# Antibody Fv designs against a Flavobacterium DUF4844 domain-containing protein

Target, the DUF4844 domain-containing protein: MSKKEDLIIKLLELKSGCKFERNESLFYSGISDNALKMHLNKLLNNSIDDFIFKIKNGADKIEFQKLIEKGVNQFNSFNLDTEERERICLYYEEIMDIIKLESSDGILNKWMYGFDF

Starting Fv, numbered sequentially along each chain, VH and VL: VH: EVQLQESGPSLVKPSQTLSLTCSVTGDSITKQYWSWIRKFPGNKLEYMGYIMPKGDTFYHPSLKSRISITRDTSKNQHYLQLSSVTTEDTATYYCANFRGYYWGEGTLVTVSA VL: DIVLTQSPATLSVTPGDSVSLSCRASQSVGKELHWYQQKSHESPRLLIKYASTLLSGIPSRFSGSGSGTDFTLSINSVETEDFGMYFCQQRGTLPMTFGGGTKLEIK

This is the structural model for those sequences.
Amino acid sequence: MSKKEDLIIKLLELKSGCKFERNESLFYSGISDNALKMHLNKLLNNSIDDFIFKIKNGADKIEFQKLIEKGVNQFNSFNLDTEERERICLYYEEIMDIIKLESSDGILNKWMYGFDF
Amino acid sequence: EVQLQESGPSLVKPSQTLSLTCSVTGDSITKQYWSWIRKFPGNKLEYMGYIMPKGDTFYHPSLKSRISITRDTSKNQHYLQLSSVTTEDTATYYCANFRGYYWGEGTLVTVSA
Amino acid sequence: DIVLTQSPATLSVTPGDSVSLSCRASQSVGKELHWYQQKSHESPRLLIKYASTLLSGIPSRFSGSGSGTDFTLSINSVETEDFGMYFCQQRGTLPMTFGGGTKLEIK
Repeated sequence: MSKKEDLIIKLLELKSGCKFERNESLFYSGISDNALKMHLNKLLNNSIDDFIFKIKNGADKIEFQKLIEKGVNQFNSFNLDTEERERICLYYEEIMDIIKLESSDGILNKWMYGFDF
Repeated sequence: EVQLQESGPSLVKPSQTLSLTCSVTGDSITKQYWSWIRKFPGNKLEYMGYIMPKGDTFYHPSLKSRISITRDTSKNQHYLQLSSVTTEDTATYYCANFRGYYWGEGTLVTVSA
Repeated sequence: DIVLTQSPATLSVTPGDSVSLSCRASQSVGKELHWYQQKSHESPRLLIKYASTLLSGIPSRFSGSGSGTDFTLSINSVETEDFGMYFCQQRGTLPMTFGGGTKLEIK
């Protein structure tokens, strides 16, 4: 298996997983509104598909960071509290771990609280 | 069950660097954000900063020139360093998870000549 | 930095009394206001998140209300285990800040 195929397999596993569910080790309550949960799952899965596409077509650090920014901005219209915004950031940290991206260079922090540090 | 324990020296001289360790058991430190908070004499709490799973940090602006939060994922520990301390840095130091659901026991650090 | 002003600084009561603790923010924090209890020689314990949501395992005599700048923690029929310090915290704007605390003590 190529290195790209290995990354894509891991991203597909994340995509197929149940997201925004209760997670006791994170003390995350999960989203109780099924319609909202499904909608946020779809947005995150769209973002995962963007990463898969970029891996297949070759991408550098800056291109992956732009995908992170595009991805988190999908959630802006939902008026999410900081618990949900942190959970979303943790999913993008997981994506970064899969694709071997070492840092978002502040993109995740800026989005979570709305300013650069 | 996730548990946190602070460790380090209880006495530090002015102008030195305060160095503390937070040891985490029960889960990997790479799975969530981790915080340092301190409590001054007189019951005043200050949120010092946090570290993200991939190592990015936030620091309180008043501490930004003196503070460093780092990690060692192989030891499942994260660390606080505060340089150029003065007696005003005397406090009980806590590590906690980002959302504050669980905290270490706290460790009193006294800065004194 | 958002300043959180807690009042009163000390509240002396008899077990069975009902009390209200105030937290006022210098600018709006929406619902991003959280309440902690800290007893002597213990670490802080989160009681209420997002102004009014009681954490699992916290007694129902505790409740929170408010939004924007004015917040209240209420304890209906104080019990002896409730004495200690109470802190509010805002988490909506960095840096996160705490109030100065209210000491709840036995009369």

All structures and binding outcomes here are computed predictions, with no affinity measurements behind them.

## 1. VL Leu94Arg

VL Leu94Arg was predicted to strongly destabilize the complex relative to the starting design. The CDR-L3 leucine had rested against target Tyr113, Phe115 and Phe117. With arginine, no reliable binding arrangement emerged, so new contacts could not be read. A charged group was probably a poor partner for this aromatic patch.

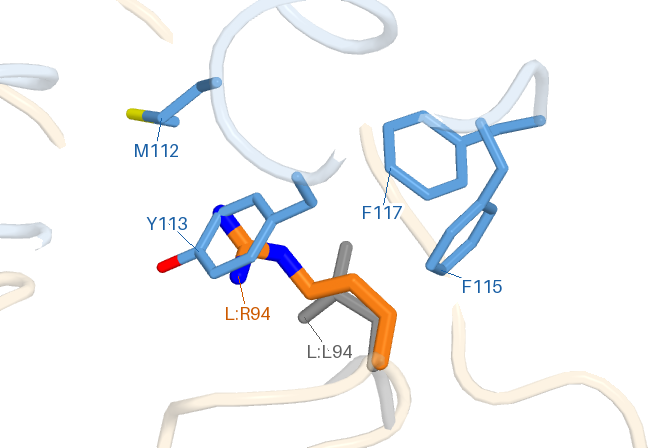
VL Leu94Arg overlaid on the earlier design's pose near target Tyr113, Phe115 and Phe117, with the old side chain gray, the new one orange and target residues blue. Throughout, dashed lines are the polar contacts of just the one model drawn; only those that persist from model to model count as bonds in the text.

## 2. VH Lys54Tyr

The prediction for VH Lys54Tyr was a less stable complex. In CDR-H2, lysine had formed a salt bridge with target Asp97, a backbone hydrogen bond to Glu93, and packing contacts with Glu93, Met96 and Glu102. Tyrosine touched only Glu93 and Asp97, hydrogen-bonding to the latter. Elsewhere, VH Asp56 gained a bond to target Ser104 and VH Asp27 lost one to Ser25. This acidic patch apparently preferred a flexible cation.

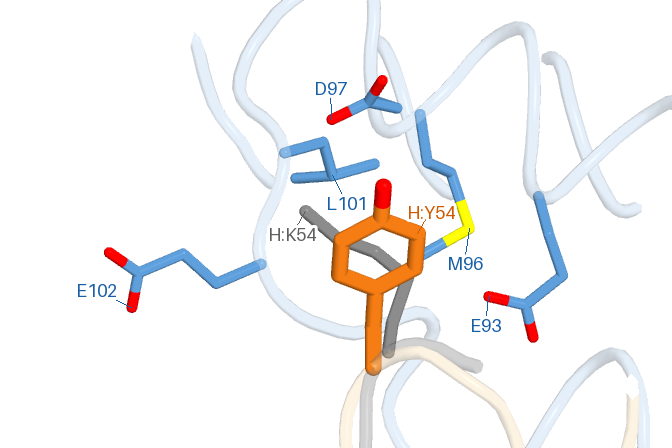
VH Lys54Tyr beside target Glu93, Met96, Asp97 and Glu102.

## 3. VH Tyr102Leu

VH Tyr102Leu was predicted to stabilize the complex, and this design became the current lead. Both side chains at this CDR-H3 position packed against target Phe27. The difference appeared at VH Arg99, which added a salt bridge to target Glu83 and a hydrogen bond to the Phe27 backbone. The smaller leucine may have let the loop settle more favorably while preserving the nonpolar contact.

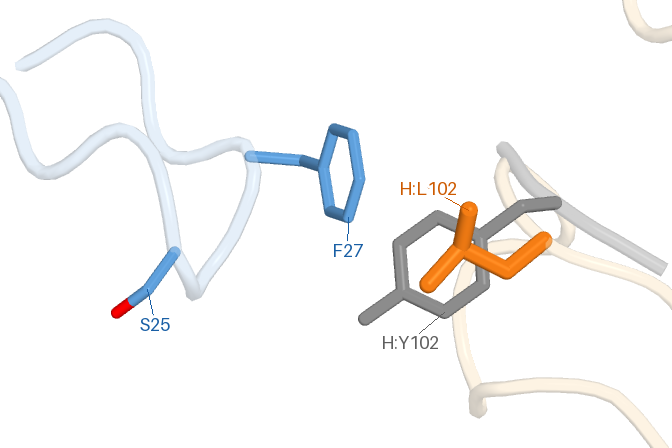
VH Tyr102Leu near target Ser25 and Phe27.

## 4. VH Tyr50Phe

Compared with the current lead, VH Tyr50Phe was predicted to destabilize the complex. The CDR-H2 tyrosine had both packed against and hydrogen-bonded to target Asn109. Phenylalanine kept the packing and also touched Met112, but lacked the hydroxyl for the bond. That polar link seemed worth more than the added nonpolar contact.

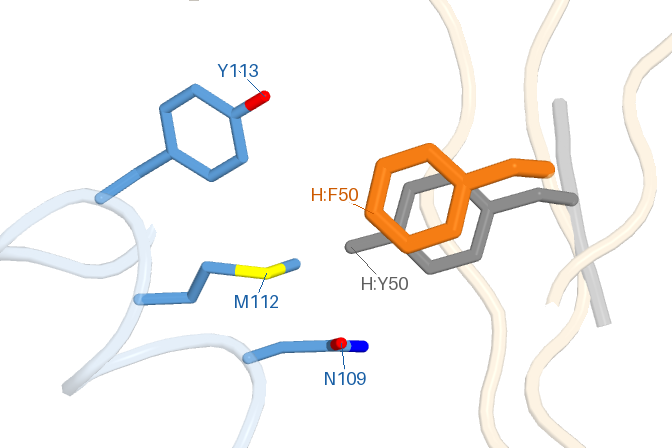
VH Tyr50Phe with target Asn109, Met112 and Tyr113.

## 5. VL Leu94Arg

Repeated on the lead carrying VH Tyr102Leu, VL Leu94Arg again brought a large predicted destabilization. Leucine had contacted target Tyr113 and Phe115 here, and arginine once more left the Fv without a dependable placement. This reinforced the inference that the site suited a nonpolar side chain.

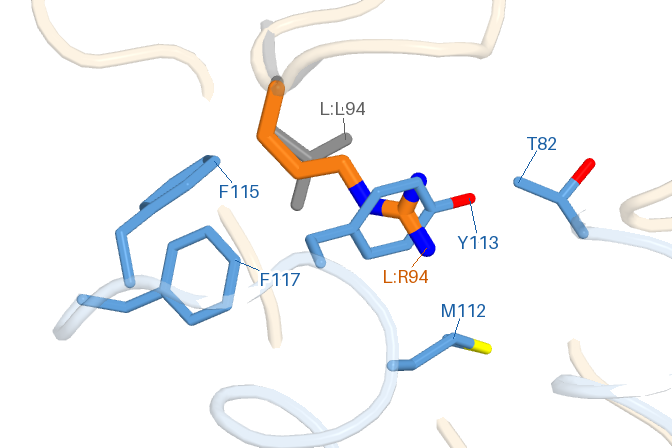
VL Leu94Arg superposed on the earlier design's pose near target Tyr113, Phe115 and Phe117.

## 6. VH Tyr50His

With VH Tyr50His, the complex was predicted to be much less stable. Histidine only grazed target Asn109, giving up tyrosine's hydrogen bond and its packing, although VH Phe98 picked up contact with target Met112. Read alongside phenylalanine, this suggested that both the large ring and the reach of its hydroxyl mattered.

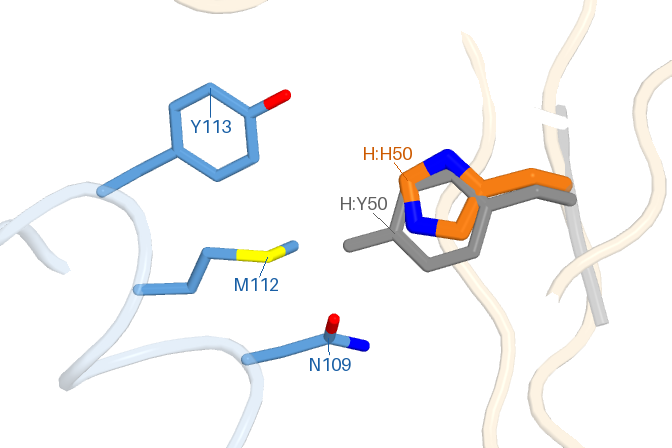
VH Tyr50His with target Asn109, Met112 and Tyr113.

## 7. VL Gly92Pro

VL Gly92Pro left predicted stability essentially unchanged and was not kept. Either residue at this CDR-L3 position only brushed target Thr82 and Tyr113. VH Asp56 gained a hydrogen bond to the target Gly106 backbone, and VL Glu32 packed against target Asp81, without net benefit. The loop apparently tolerated proline's rigidity.

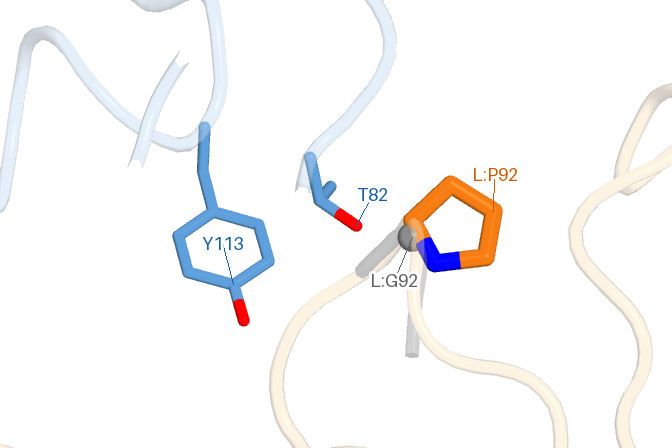
VL Gly92Pro near target Thr82 and Tyr113.

## 8. VH Pro53Ala

A more stable complex was predicted for VH Pro53Ala, which joined VH Tyr102Leu in the current lead. The CDR-H2 proline had packed against target Leu90 and Glu93, whereas alanine hardly reached them. However, VH Tyr33 in CDR-H1 now packed against Glu93 and hydrogen-bonded to it. Removing the proline ring plausibly made room for this more useful pairing.

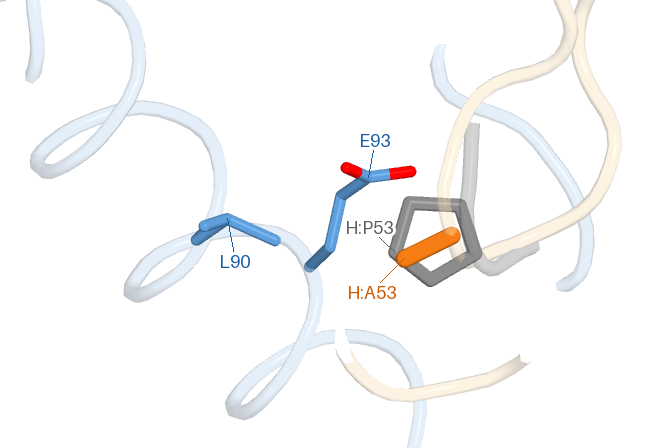
VH Pro53Ala beside target Leu90 and Glu93.

## 9. VL Glu32Asp

Predicted stability held about level with VL Glu32Asp, so the lead kept glutamate. That CDR-L1 residue had packed against target Thr82 and hydrogen-bonded to both its side chain and its backbone. The shorter aspartate lost the backbone bond but retained the rest, which seemed sufficient.

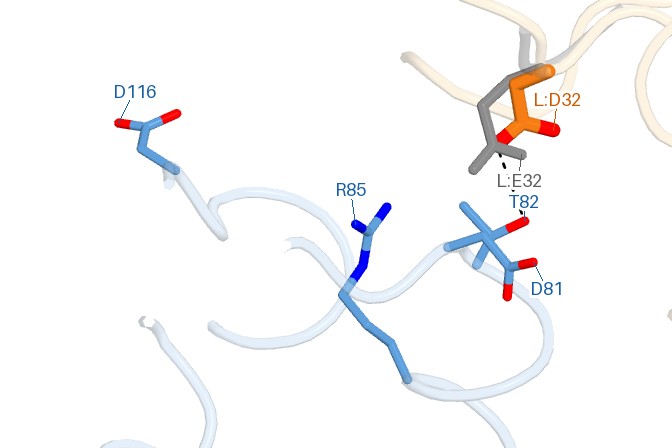
VL Glu32Asp near target Asp81, Thr82 and Arg85.

## 10. VH Arg99Leu

VH Arg99Leu was predicted to destabilize the complex. From CDR-H3, arginine had made salt bridges and packing contacts with target Glu83 and Glu86, and hydrogen bonds to the backbone of Leu26 and Phe27. Leucine kept only the packing on Glu83. VH Asp27 regained a bond to target Ser25, but this apparently could not replace a charged network linking a target helix and loop.

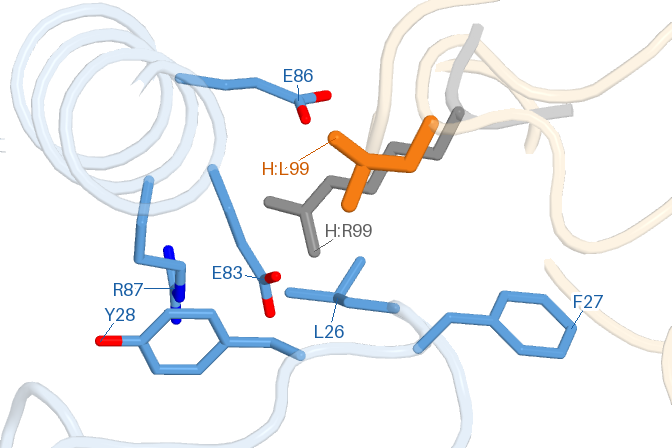
VH Arg99Leu among target Leu26, Phe27, Glu83 and Glu86.

## 11. VH Tyr101Phe

The swap VH Tyr101Phe lowered the predicted stability of the complex. Either ring at this CDR-H3 position lay against target Phe27, and no hydrogen bond had been seen for the tyrosine hydroxyl. Elsewhere, VL Arg91 gained a backbone hydrogen bond to target Tyr113, while VL Met96 lost its packing there. These contacts did not clearly explain the decline.

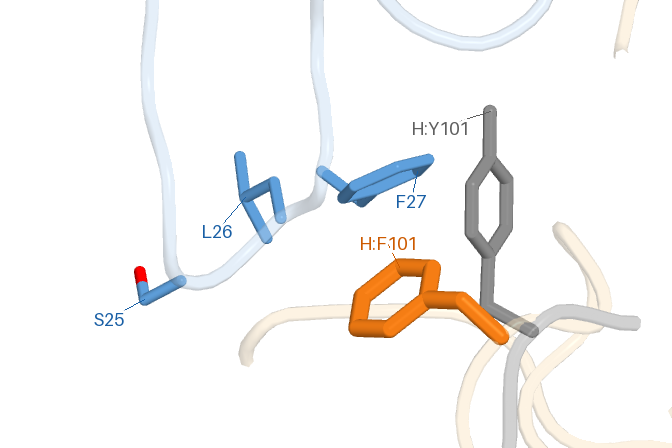
VH Tyr101Phe near target Ser25, Leu26 and Phe27.

## 12. VL Arg91Thr

VL Arg91Thr was predicted neither to stabilize nor to destabilize the complex appreciably, and was dropped. Both residues at this CDR-L3 position made only glancing contact with target Thr82 and Tyr113. VH Phe98 gained packing on target Met112 as VH Arg99 lost packing on Glu86. The long, charged side chain appeared dispensable here.

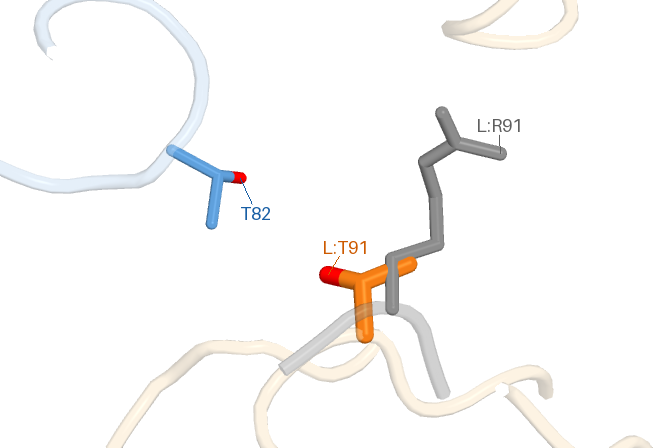
VL Arg91Thr near target Thr82.

## 13. VL Leu94Met

For VL Leu94Met, predicted stability was about the same, and leucine stayed. In the current lead, leucine packed against target Tyr113, while methionine reached Phe115 as well. Given the arginine results, nonpolar character seemed more important here than exact shape.

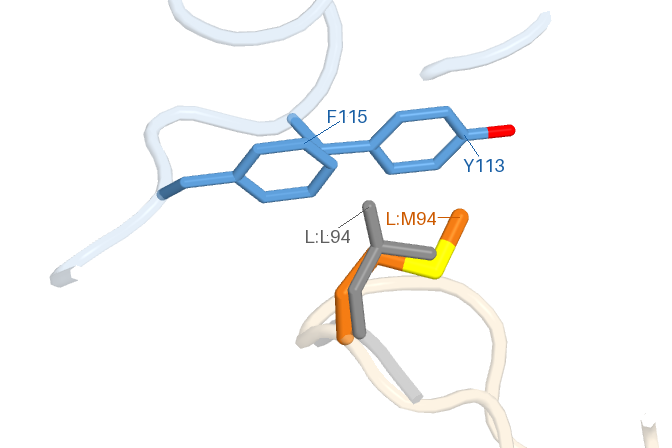
VL Leu94Met against target Tyr113 and Phe115.

## 14. VL Glu32Arg

VL Glu32Arg was predicted to destabilize the complex severely. Glutamate's packing and hydrogen bonds with target Thr82 gave way to a bond with the Leu80 backbone. VL Tyr50 also lost its bond to Thr82, though VH Phe98 gained contact with target Met112. Since aspartate had been tolerated, the site likely needed a compact hydrogen-bond acceptor for Thr82, a role arginine could not fill.

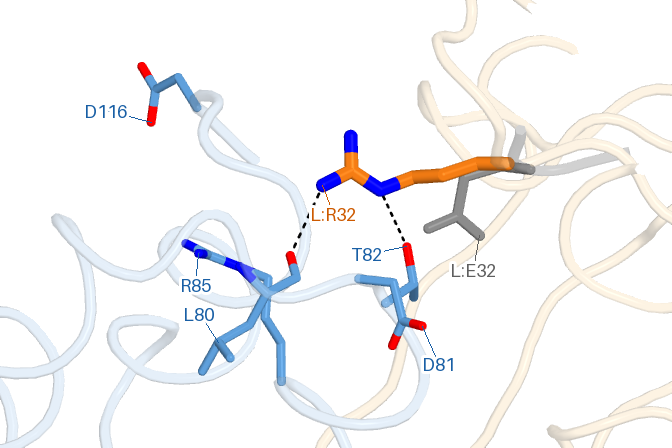
VL Glu32Arg near target Leu80, Asp81, Thr82 and Arg85.

## 15. VH Met52Lys

A large predicted destabilization followed VH Met52Lys. The CDR-H2 methionine had packed against target Glu93, and lysine instead formed a salt bridge with it and a hydrogen bond to Asn109. Meanwhile, VH Tyr50 lost its packing on target Asn109, and VH Asp56 lost its bond to Ser103. The cost of shielding a charge from water and disturbing neighbors may have outweighed the new polar contacts.

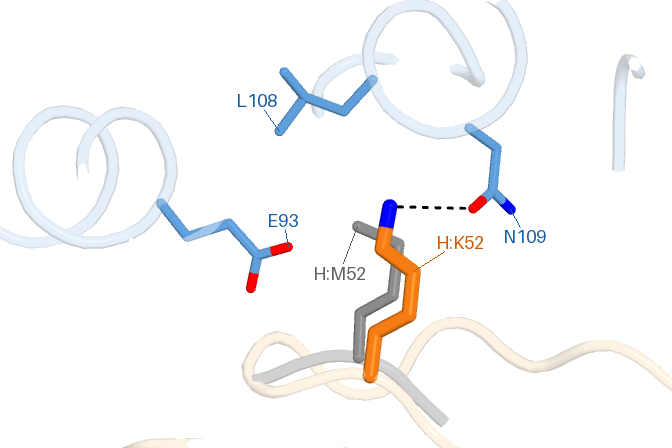
VH Met52Lys among target Glu93, Leu108 and Asn109.

## 16. VL Tyr50Lys

VL Tyr50Lys was predicted to stabilize the complex and was carried forward. The CDR-L2 tyrosine had packed against target Asp81 and Glu83 and hydrogen-bonded to Thr82 and the Glu83 backbone. Lysine traded those bonds for salt bridges to Asp81 and Glu83, still packing against the latter. VL Arg91 also gained a backbone bond to target Tyr113. Charge pairing probably outweighed the drawbacks: VL Glu32 now lay close to the like-charged target Asp81, and VH Asp56 lost its bond to target Ser103.

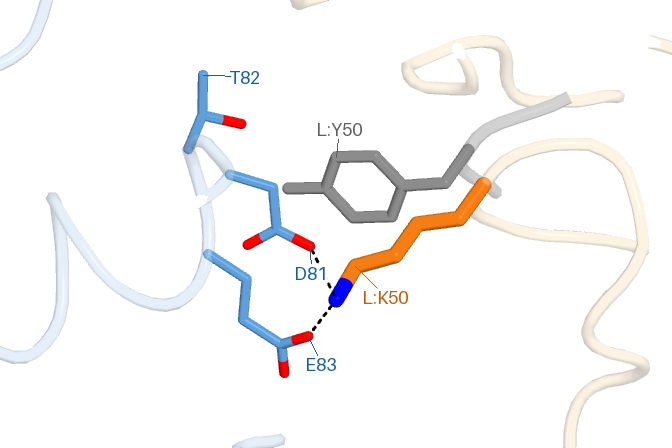
VL Tyr50Lys beside target Asp81, Thr82 and Glu83.

## The final design and what the target favors

The best design combined VH Tyr102Leu + VH Pro53Ala + VL Tyr50Lys. It was predicted to form a far more stable complex than the starting Fv, with a confidently modelled interface.

Final sequence: VH: EVQLQESGPSLVKPSQTLSLTCSVTGDSITKQYWSWIRKFPGNKLEYMGYIMAKGDTFYHPSLKSRISITRDTSKNQHYLQLSSVTTEDTATYYCANFRGYLWGEGTLVTVSA VL: DIVLTQSPATLSVTPGDSVSLSCRASQSVGKELHWYQQKSHESPRLLIKKASTLLSGIPSRFSGSGSGTDFTLSINSVETEDFGMYFCQQRGTLPMTFGGGTKLEIK

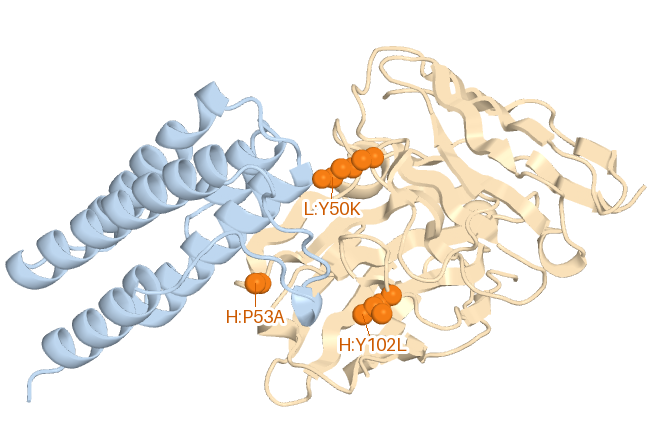
The whole final complex, with the target pale blue, the binder pale orange and side chains differing from the start as orange spheres.

The predictions favored long, positive side chains facing the target's acidic patches: VH Arg99 at Glu83 and Glu86, VH Lys54 at Asp97, and VL Lys50 at Asp81 and Glu83. The untested framework residue VL Lys49 also paired with target Glu83.

Elsewhere, they favored tyrosine at VH 50 for target Asn109, glutamate or aspartate at VL 32 for target Thr82, and leucine or methionine at VL 94 for the aromatic patch around target Tyr113. Against target Phe27, tyrosine was preferred at VH 101 and leucine at VH 102. Alanine at VH 53 seemed to help by letting VH Tyr33 reach target Glu93.

The predictions argued against removing the charge at VH 54 or VH 99, or the hydroxyl at VH 50 or VH 101. They argued most strongly against histidine at VH 50, arginine at VL 32 or VL 94, and lysine at VH 52. Even on this acidic surface, a new salt bridge was not favored when neighboring contacts were lost with the methionine at VH 52, so positive charge appeared useful only where it fitted the surrounding packing.